User: Here are a Pseudomonas peptidase, possibly just one domain of it, and a nanobody designed against it.

Target: MSLTKPNQQLRRDLKEAAALLKWAGVDLYVVSKRMMAAGDEQGAMELMKIAMSLQETEDKLAGYADEVKDCRIIRTAEQRK

Starting nanobody: QVQLQESGGGLVQPGGSLRLSCTASESNVTIDGAGWYRQISGKERELVARINLRLGLIDYSDSVKGRFTITRDNTKNTVYLQMNSLKRGDTAVYYCNAFLRSSRGAEDIWGQGTQVTVSS

The predicted pose of the binder on its target:
Amino acid sequence: MSLTKPNQQLRRDLKEAAALLKWAGVDLYVVSKRMMAAGDEQGAMELMKIAMSLQETEDKLAGYADEVKDCRIIRTAEQRK
Amino acid sequence: QVQLQESGGGLVQPGGSLRLSCTASESNVTIDGAGWYRQISGKERELVARINLRLGLIDYSDSVKGRFTITRDNTKNTVYLQMNSLKRGDTAVYYCNAFLRSSRGAEDIWGQGTQVTVSS
């Protein structure tokens, strides 16, 4: 089933946002490991909480992109063309 | 549409070395982050190495630390995985994953994979 152009763009926008969150989260996790190794356990734990929150949001957006692909979320044309 | 092309896979004896390459298909994109994953037959894809190319943050899985090195060619949109002291357990399809930026925005892209076989 092919998507209309507005829905193709919506799916791409959701996937782009998810990708940004994924890669930011991975970076924070790596920095968290460095902070732990340097003895800043509290800072490391705070960064890990932020990284987990980004992952949760990434999962949600990826799910919305799947719903667009499956036509469960649909962007329609504006009434005023 | 930007694509990633992996190369450098092949057959090698235990103890040998291979260098994998991952190149973006367009020259007007920036690779902000990259990683190598592998899939051993019958298993889920697993992380091998990742690099943040803006900050130089590098992470390796424990199974490859000290044997594998991820690097970048600053003059090209190419990321490498140098694999030394290869073991039979390193046999897998290796995939490049990258976070790319262009005028069209940011993308998370996967390559098609390259086979590495360690056998004597």

How does the design sit?

Expert: It lies along a helical stretch of the target. In the binder's CDR3, F99 rests against target A19, L20 and W23, while D108 and N97 engage target K22. In CDR2, N52 hydrogen bonds to target D27, D59 forms a salt bridge with target K33, and R50 lies over target W23 and V26, near the like-charged K22. Numbering is sequential along each chain, with no antibody scheme. Every structure, gain, loss and tie discussed here is computed rather than measured.

User: The first round makes L53A in the binder's CDR2. What happens?

Expert: Predicted affinity is about the same. Neither leucine nor alanine keeps a steady hold on the target in this pose, so the starting design remains the current lead.

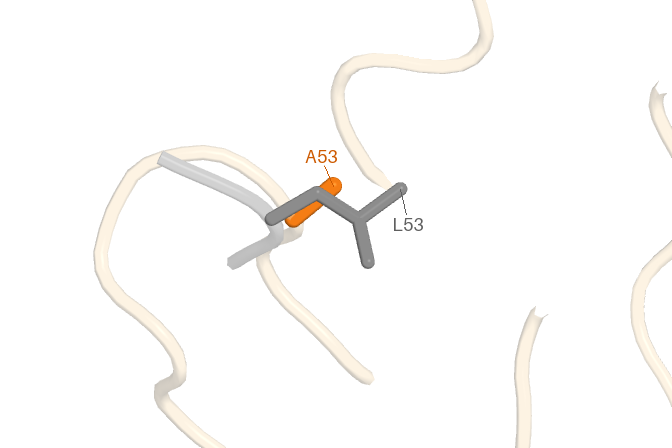
Binder mutation L53A, with the old side chain gray and the new one orange; target residues, blue in these close-ups, are too distant to appear. The close-ups each come from a single predicted structure, whose polar contacts are dashed; the description keeps to bonds found in a majority of the models.

User: What about G33W in CDR1 together with D59Y?

Expert: The pair ties with the current lead in silico and is not kept. Where glycine only grazed target W23, tryptophan meets L20, W23 and D27, hydrogen bonding to the last. Y59 still touches target V30 but lacks the salt bridge to K33, and binder L57 leaves target R34. Gains and losses may cancel, though the mutations cannot be judged separately.

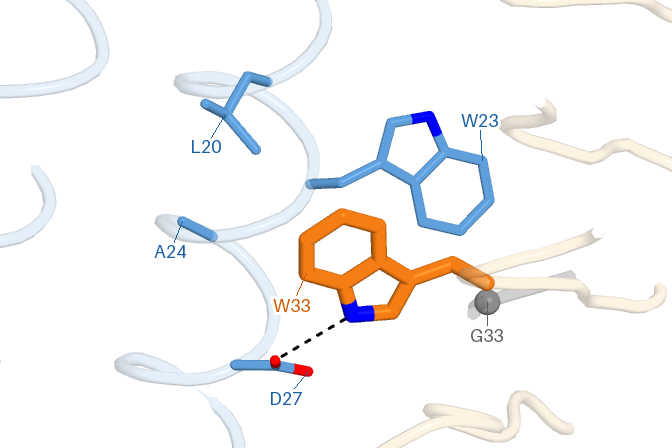
G33W beside target L20, W23, A24 and D27.

User: How does N52K fare?

Expert: Predicted affinity is lower, so N52 stays. Lysine trades the hydrogen bond to target D27 for a salt bridge and reaches W23, while binder L57 loses target R34. Despite the complementary charge, a long side chain may fit this spot less well than a short polar one.

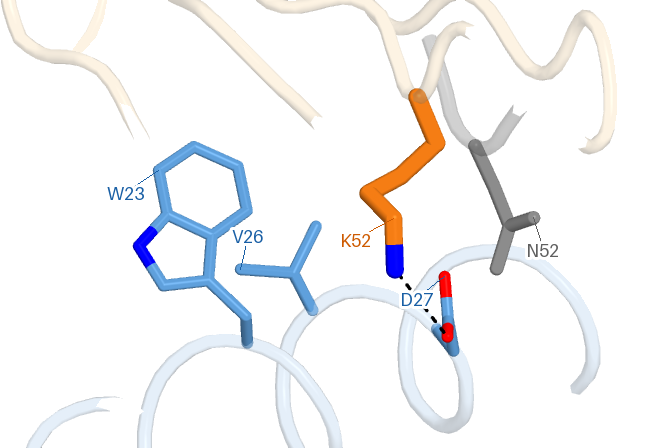
N52K with target W23, V26 and D27.

User: And D108M, in CDR3?

Expert: It underperforms badly in silico and is dropped. Aspartate touches target A19, pairs with K22 and hydrogen bonds to the W23 side chain. The methionine variant has no reliable placement, so its contacts are unknown, but losing that charged anchor is a plausible cause.

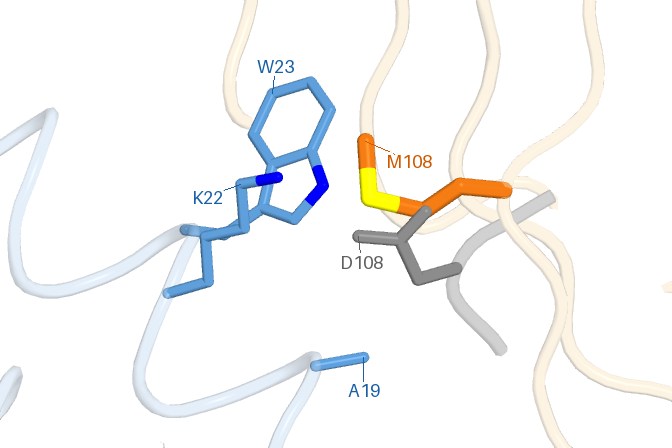
D108M with target A19, K22 and W23.

User: What does R54Q do in CDR2?

Expert: It leaves predicted affinity essentially unchanged. Neither side chain engages the target consistently, and binder L57 slips off target R34 at no evident cost. R54 stays.

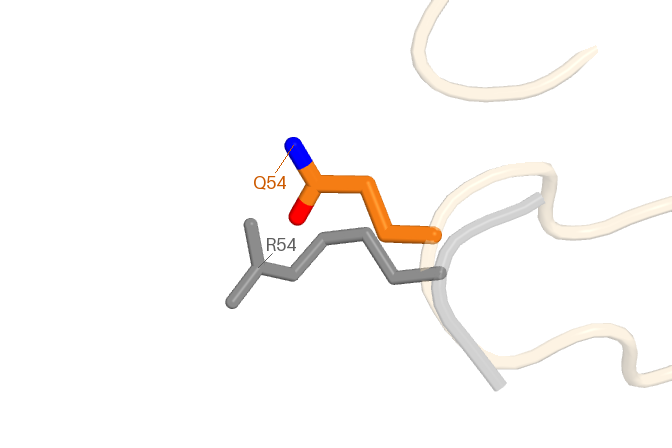
R54Q, with no target residue close enough to draw.

User: How about I58Y, further along that loop?

Expert: The variant draws level in silico and is set aside. Isoleucine and tyrosine both merely brush target V30, so the ring adds nothing apparent to the interface.

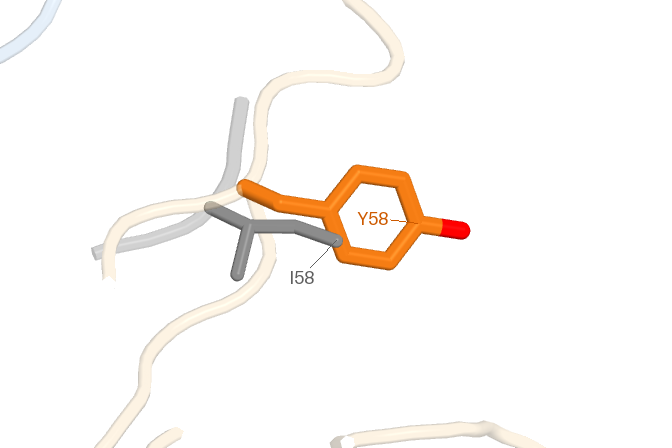
I58Y, with no target residue within drawing range.

User: What comes of D59V?

Expert: Predicted affinity is much lower, and D59 is retained. Aspartate lies against target V30 and pairs with K33, whereas the valine variant cannot be positioned with confidence. The lost charge may contribute, but tyrosine was tolerated here alongside G33W, so valine's branched shape could matter too.

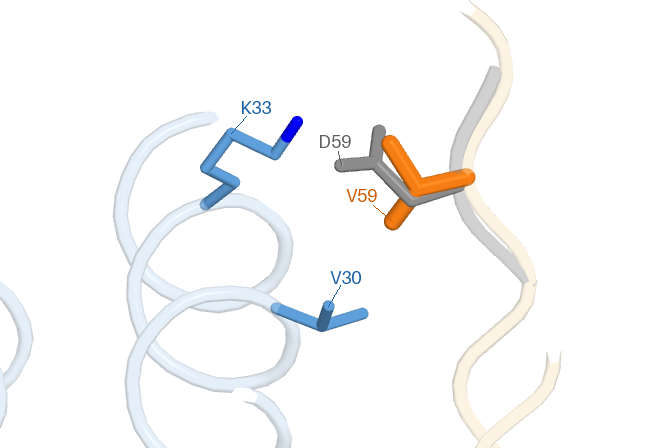
D59V laid onto the earlier design's pose, with target V30 and K33.

User: The next round combines N52S and F99L. What is the result?

Expert: This pair outperforms the starting design in silico and becomes the current lead. Serine keeps the hydrogen bond to target D27 with less bulk against it. Leucine stays on target W23 but gives up phenylalanine's contacts with A19 and L20. Smaller side chains may let the loops settle more comfortably, although neither mutation can take the credit alone.

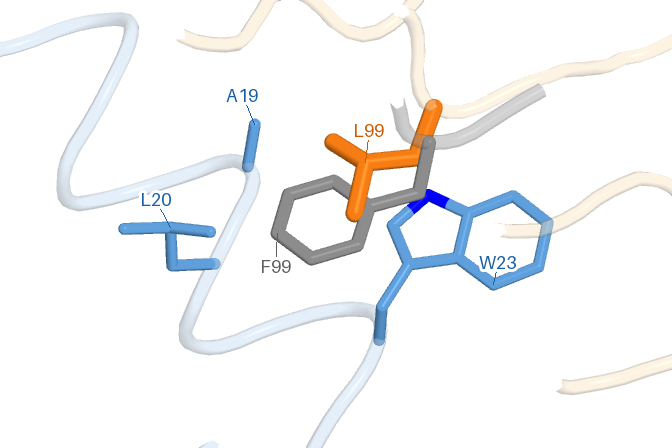
F99L with target A19, L20 and W23.

User: From that design, what does L55I do in CDR2?

Expert: Predicted affinity holds steady. Both isomers lean against target D27, so moving the branch point seems to matter little. L55 stays.

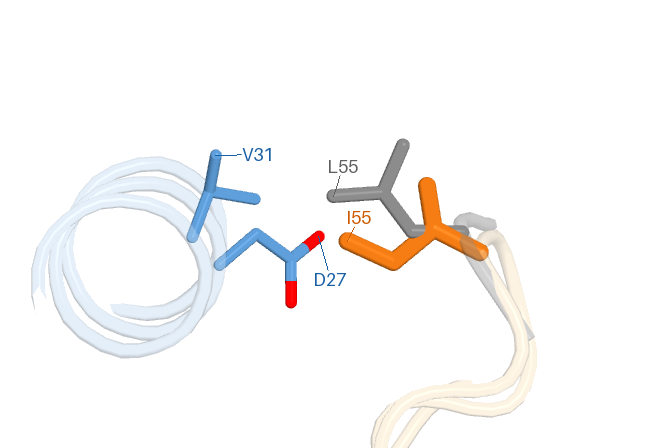
L55I with target D27 and V31.

User: And the same swap in CDR3, L99I?

Expert: It matches the current lead in silico and is not adopted. Isoleucine reaches target A19 and L20 as well as the W23 that leucine touches. Either aliphatic residue appears to suit this hydrophobic patch, and the wider reach brings no clear benefit.

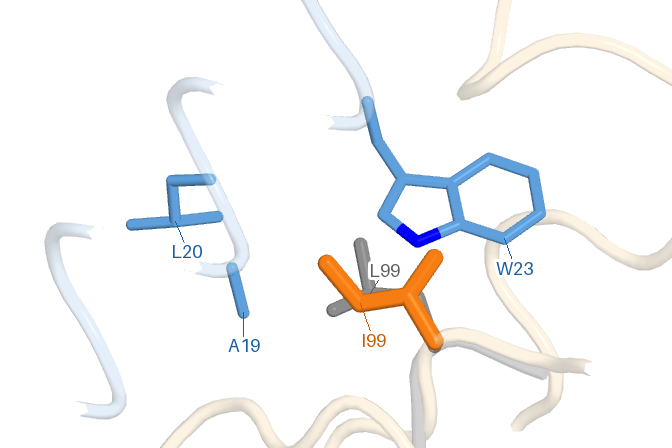
L99I with target A19, L20 and W23.

User: What about A34I in the binder's CDR1, paired with D59E?

Expert: Predicted affinity is far lower, and both are discarded. Isoleucine, like alanine, only skims target W23. Glutamate preserves the salt bridge to target K33 but loses contact with V30. Either mutation could be responsible, and keeping the charge pair is evidently not enough to protect this variant.

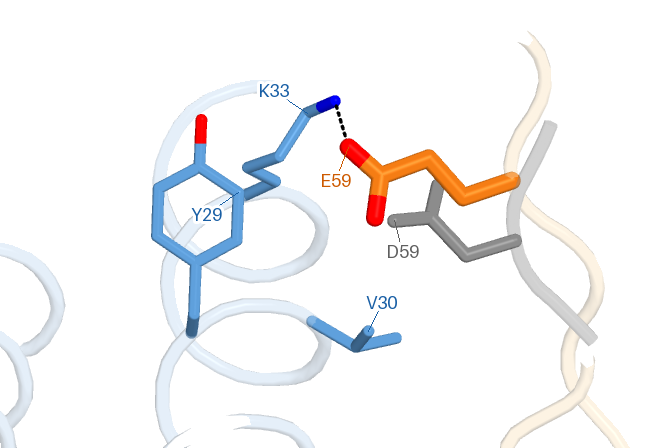
D59E with target Y29, V30 and K33.

User: How does A34F do on its own?

Expert: It underperforms in silico, so binder A34 stays. The ring makes no more of target W23 than alanine does, and binder R50 gains a hydrogen bond to the W23 backbone. These contacts do not explain the loss; extra bulk may disturb the nanobody's own packing.

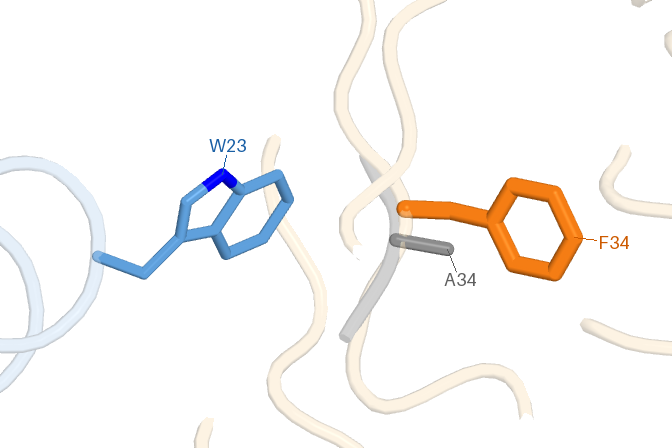
A34F with target W23.

User: What is the effect of R101Y in CDR3?

Expert: There is no real change in predicted affinity. Arginine has no lasting target contact, and tyrosine only just reaches target L20, apparently too lightly to help. R101 remains.

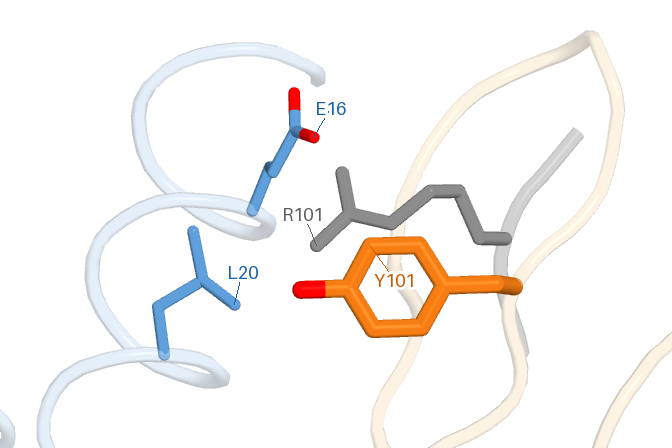
R101Y with target E16 and L20.

User: And A98P, near the start of that loop?

Expert: It underperforms by a wide margin in silico and is rejected. Alanine's faint contact with target W23 disappears, while binder L57 picks up target D27. Those shifts seem too small to account for it. Proline restricts the backbone and removes an amide hydrogen, so it may distort the strand carrying binder N97 and L99.

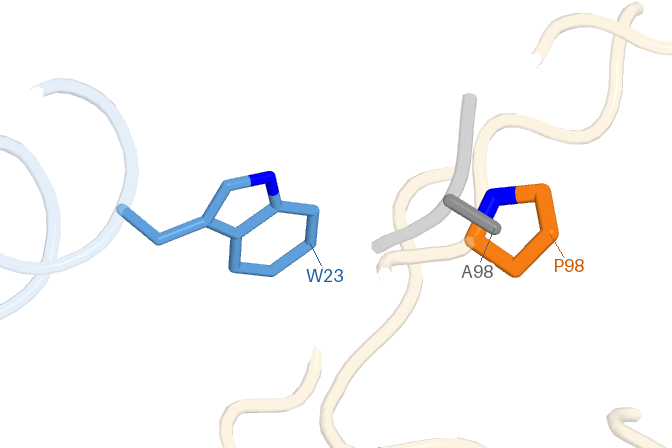
A98P with target W23.

User: Back in CDR2, what happens with R50V?

Expert: Predicted affinity is higher, making this the current lead. Arginine had been touching target W23 and V26 and, by this stage, forming a salt bridge with D27. Valine keeps only W23, but binder L47 in the framework now meets target Y29, and the backbone of binder Y60 hydrogen bonds to target K33. A compact hydrophobic residue probably lets this face of the nanobody nestle closer, outweighing the lost salt bridge.

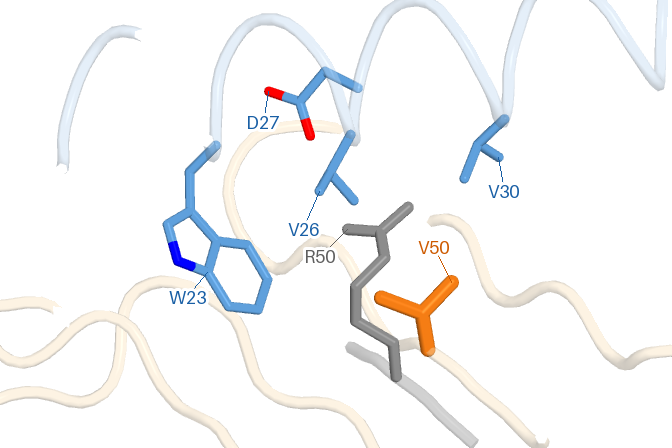
R50V with target W23, V26, D27 and V30.

User: L53A comes up again, now on this design. How does it do?

Expert: This time it outperforms the current lead in silico and takes its place. Leucine had no stable contact, whereas alanine rests on target W23. Binder S52 also closes against target D27, and D59 gains a hydrogen bond to target Y29. Since the same mutation was neutral in the first round, the intervening changes probably let a small residue here draw the loop toward the helix.

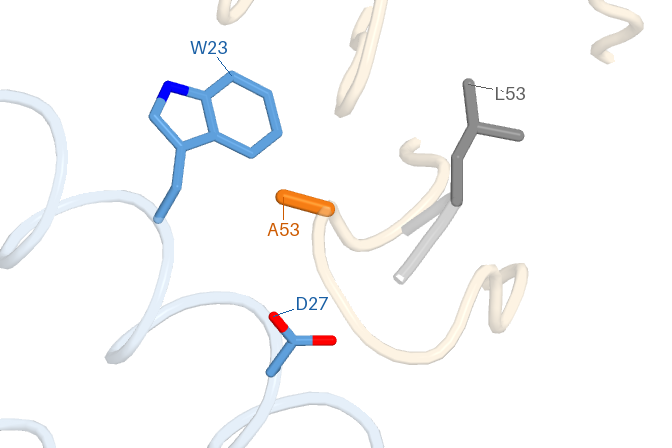
L53A with target W23 and D27, the old binder laid onto the new pose.

User: What about S52I together with R104L in CDR3?

Expert: Predicted affinity is lower, and neither is carried forward. Isoleucine keeps serine's contacts with target V26 and D27 and adds V30, but cannot hydrogen bond to D27. Binder V50 loses target V26, and A53 loses W23. Position 104 stays clear of the target either way, which points to S52I without isolating it. As with lysine, a larger residue at 52 may crowd the loop.

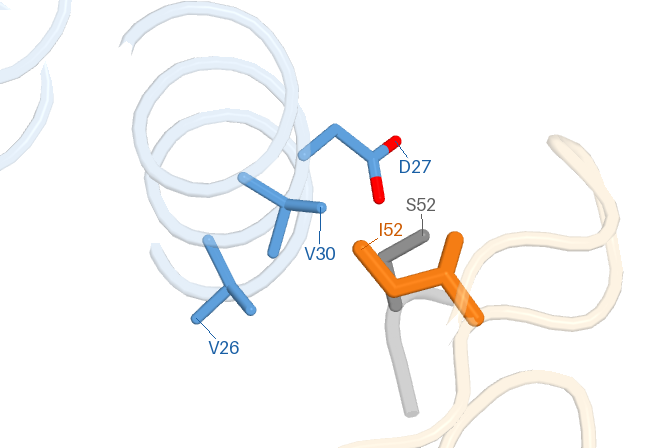
S52I with target V26, D27 and V30.

User: How does D108I compare?

Expert: It underperforms the current lead in silico, so D108 stays. Isoleucine touches target A19, K22 and W23, but the salt bridge and hydrogen bond are gone, as is binder N97's bond to K22. Together with the methionine result, this suggests that hydrophobic contact cannot replace these polar interactions.

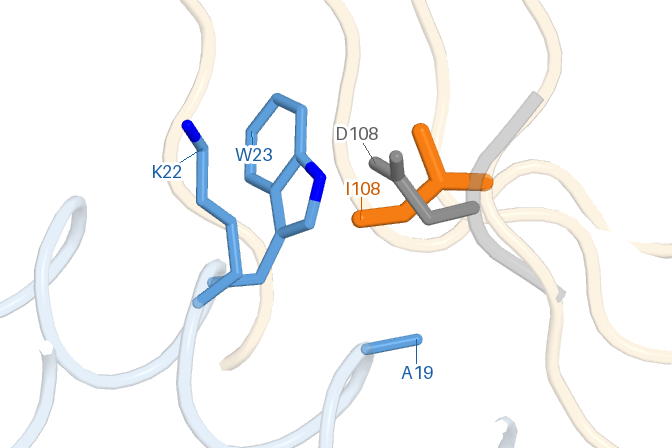
D108I with target A19, K22 and W23.

User: And G105E, also in CDR3?

Expert: Predicted affinity barely moves, and G105 is kept. Glycine grazes target E16, while glutamate brushes both R12 and E16 without forming a salt bridge. This edge of the interface seems too loose for the charge to count.

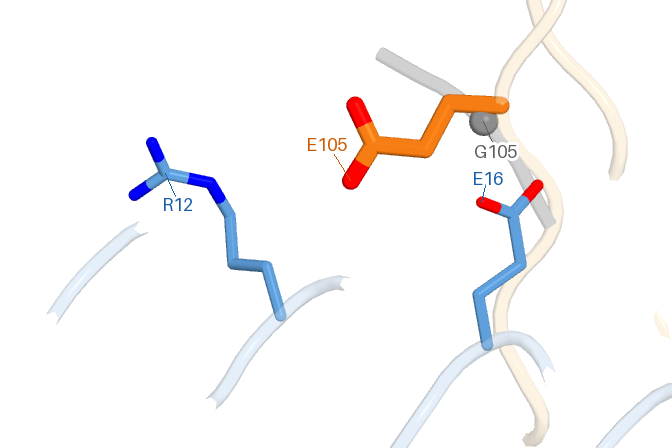
G105E with target R12 and E16.

User: Which design is best overall?

Expert: The one carrying R50V, N52S, L53A and F99L. Its predicted affinity is far higher than the starting design's, and its interface is modelled with confidence.

Final nanobody: QVQLQESGGGLVQPGGSLRLSCTASESNVTIDGAGWYRQISGKERELVAVISARLGLIDYSDSVKGRFTITRDNTKNTVYLQMNSLKRGDTAVYYCNALLRSSRGAEDIWGQGTQVTVSS

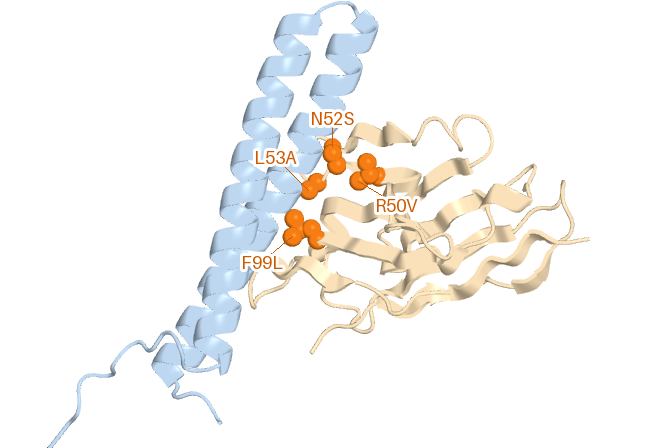
The whole final complex, with the target pale blue, the binder pale orange and side chains that differ from the start as orange spheres.

User: So what does this target want from a binder?

Expert: The predictions favor compact hydrophobic residues around target W23, with polar anchors on either side. Binder V50, A53 and L99 surround that tryptophan, and isoleucine serves equally at 99. Binder L47 against target Y29, and L57 against target V30 and R34, extend the contact along the helix.

Toward one end, they favor aspartate at binder 108, bonding to target K22 and W23 with N97 assisting at K22, while the A106 backbone holds target E16. In the middle, a small hydrogen-bonding residue such as serine at 52 suits target D27, which the backbones of binder R54 and L55 also engage. Toward the other end, aspartate at 59 fits target Y29, V30 and K33.

They disfavor hydrophobic replacements at binder 108, valine at 59, proline at 98 and larger residues at 34 or 52, though some of that evidence comes from paired mutations. The substitutions at binder 54, 55, 58, 101 and 105 make little difference. Overall, close fit appears to count for more than added bulk or an extra salt bridge, and a neutral mutation can become useful once its neighbors change.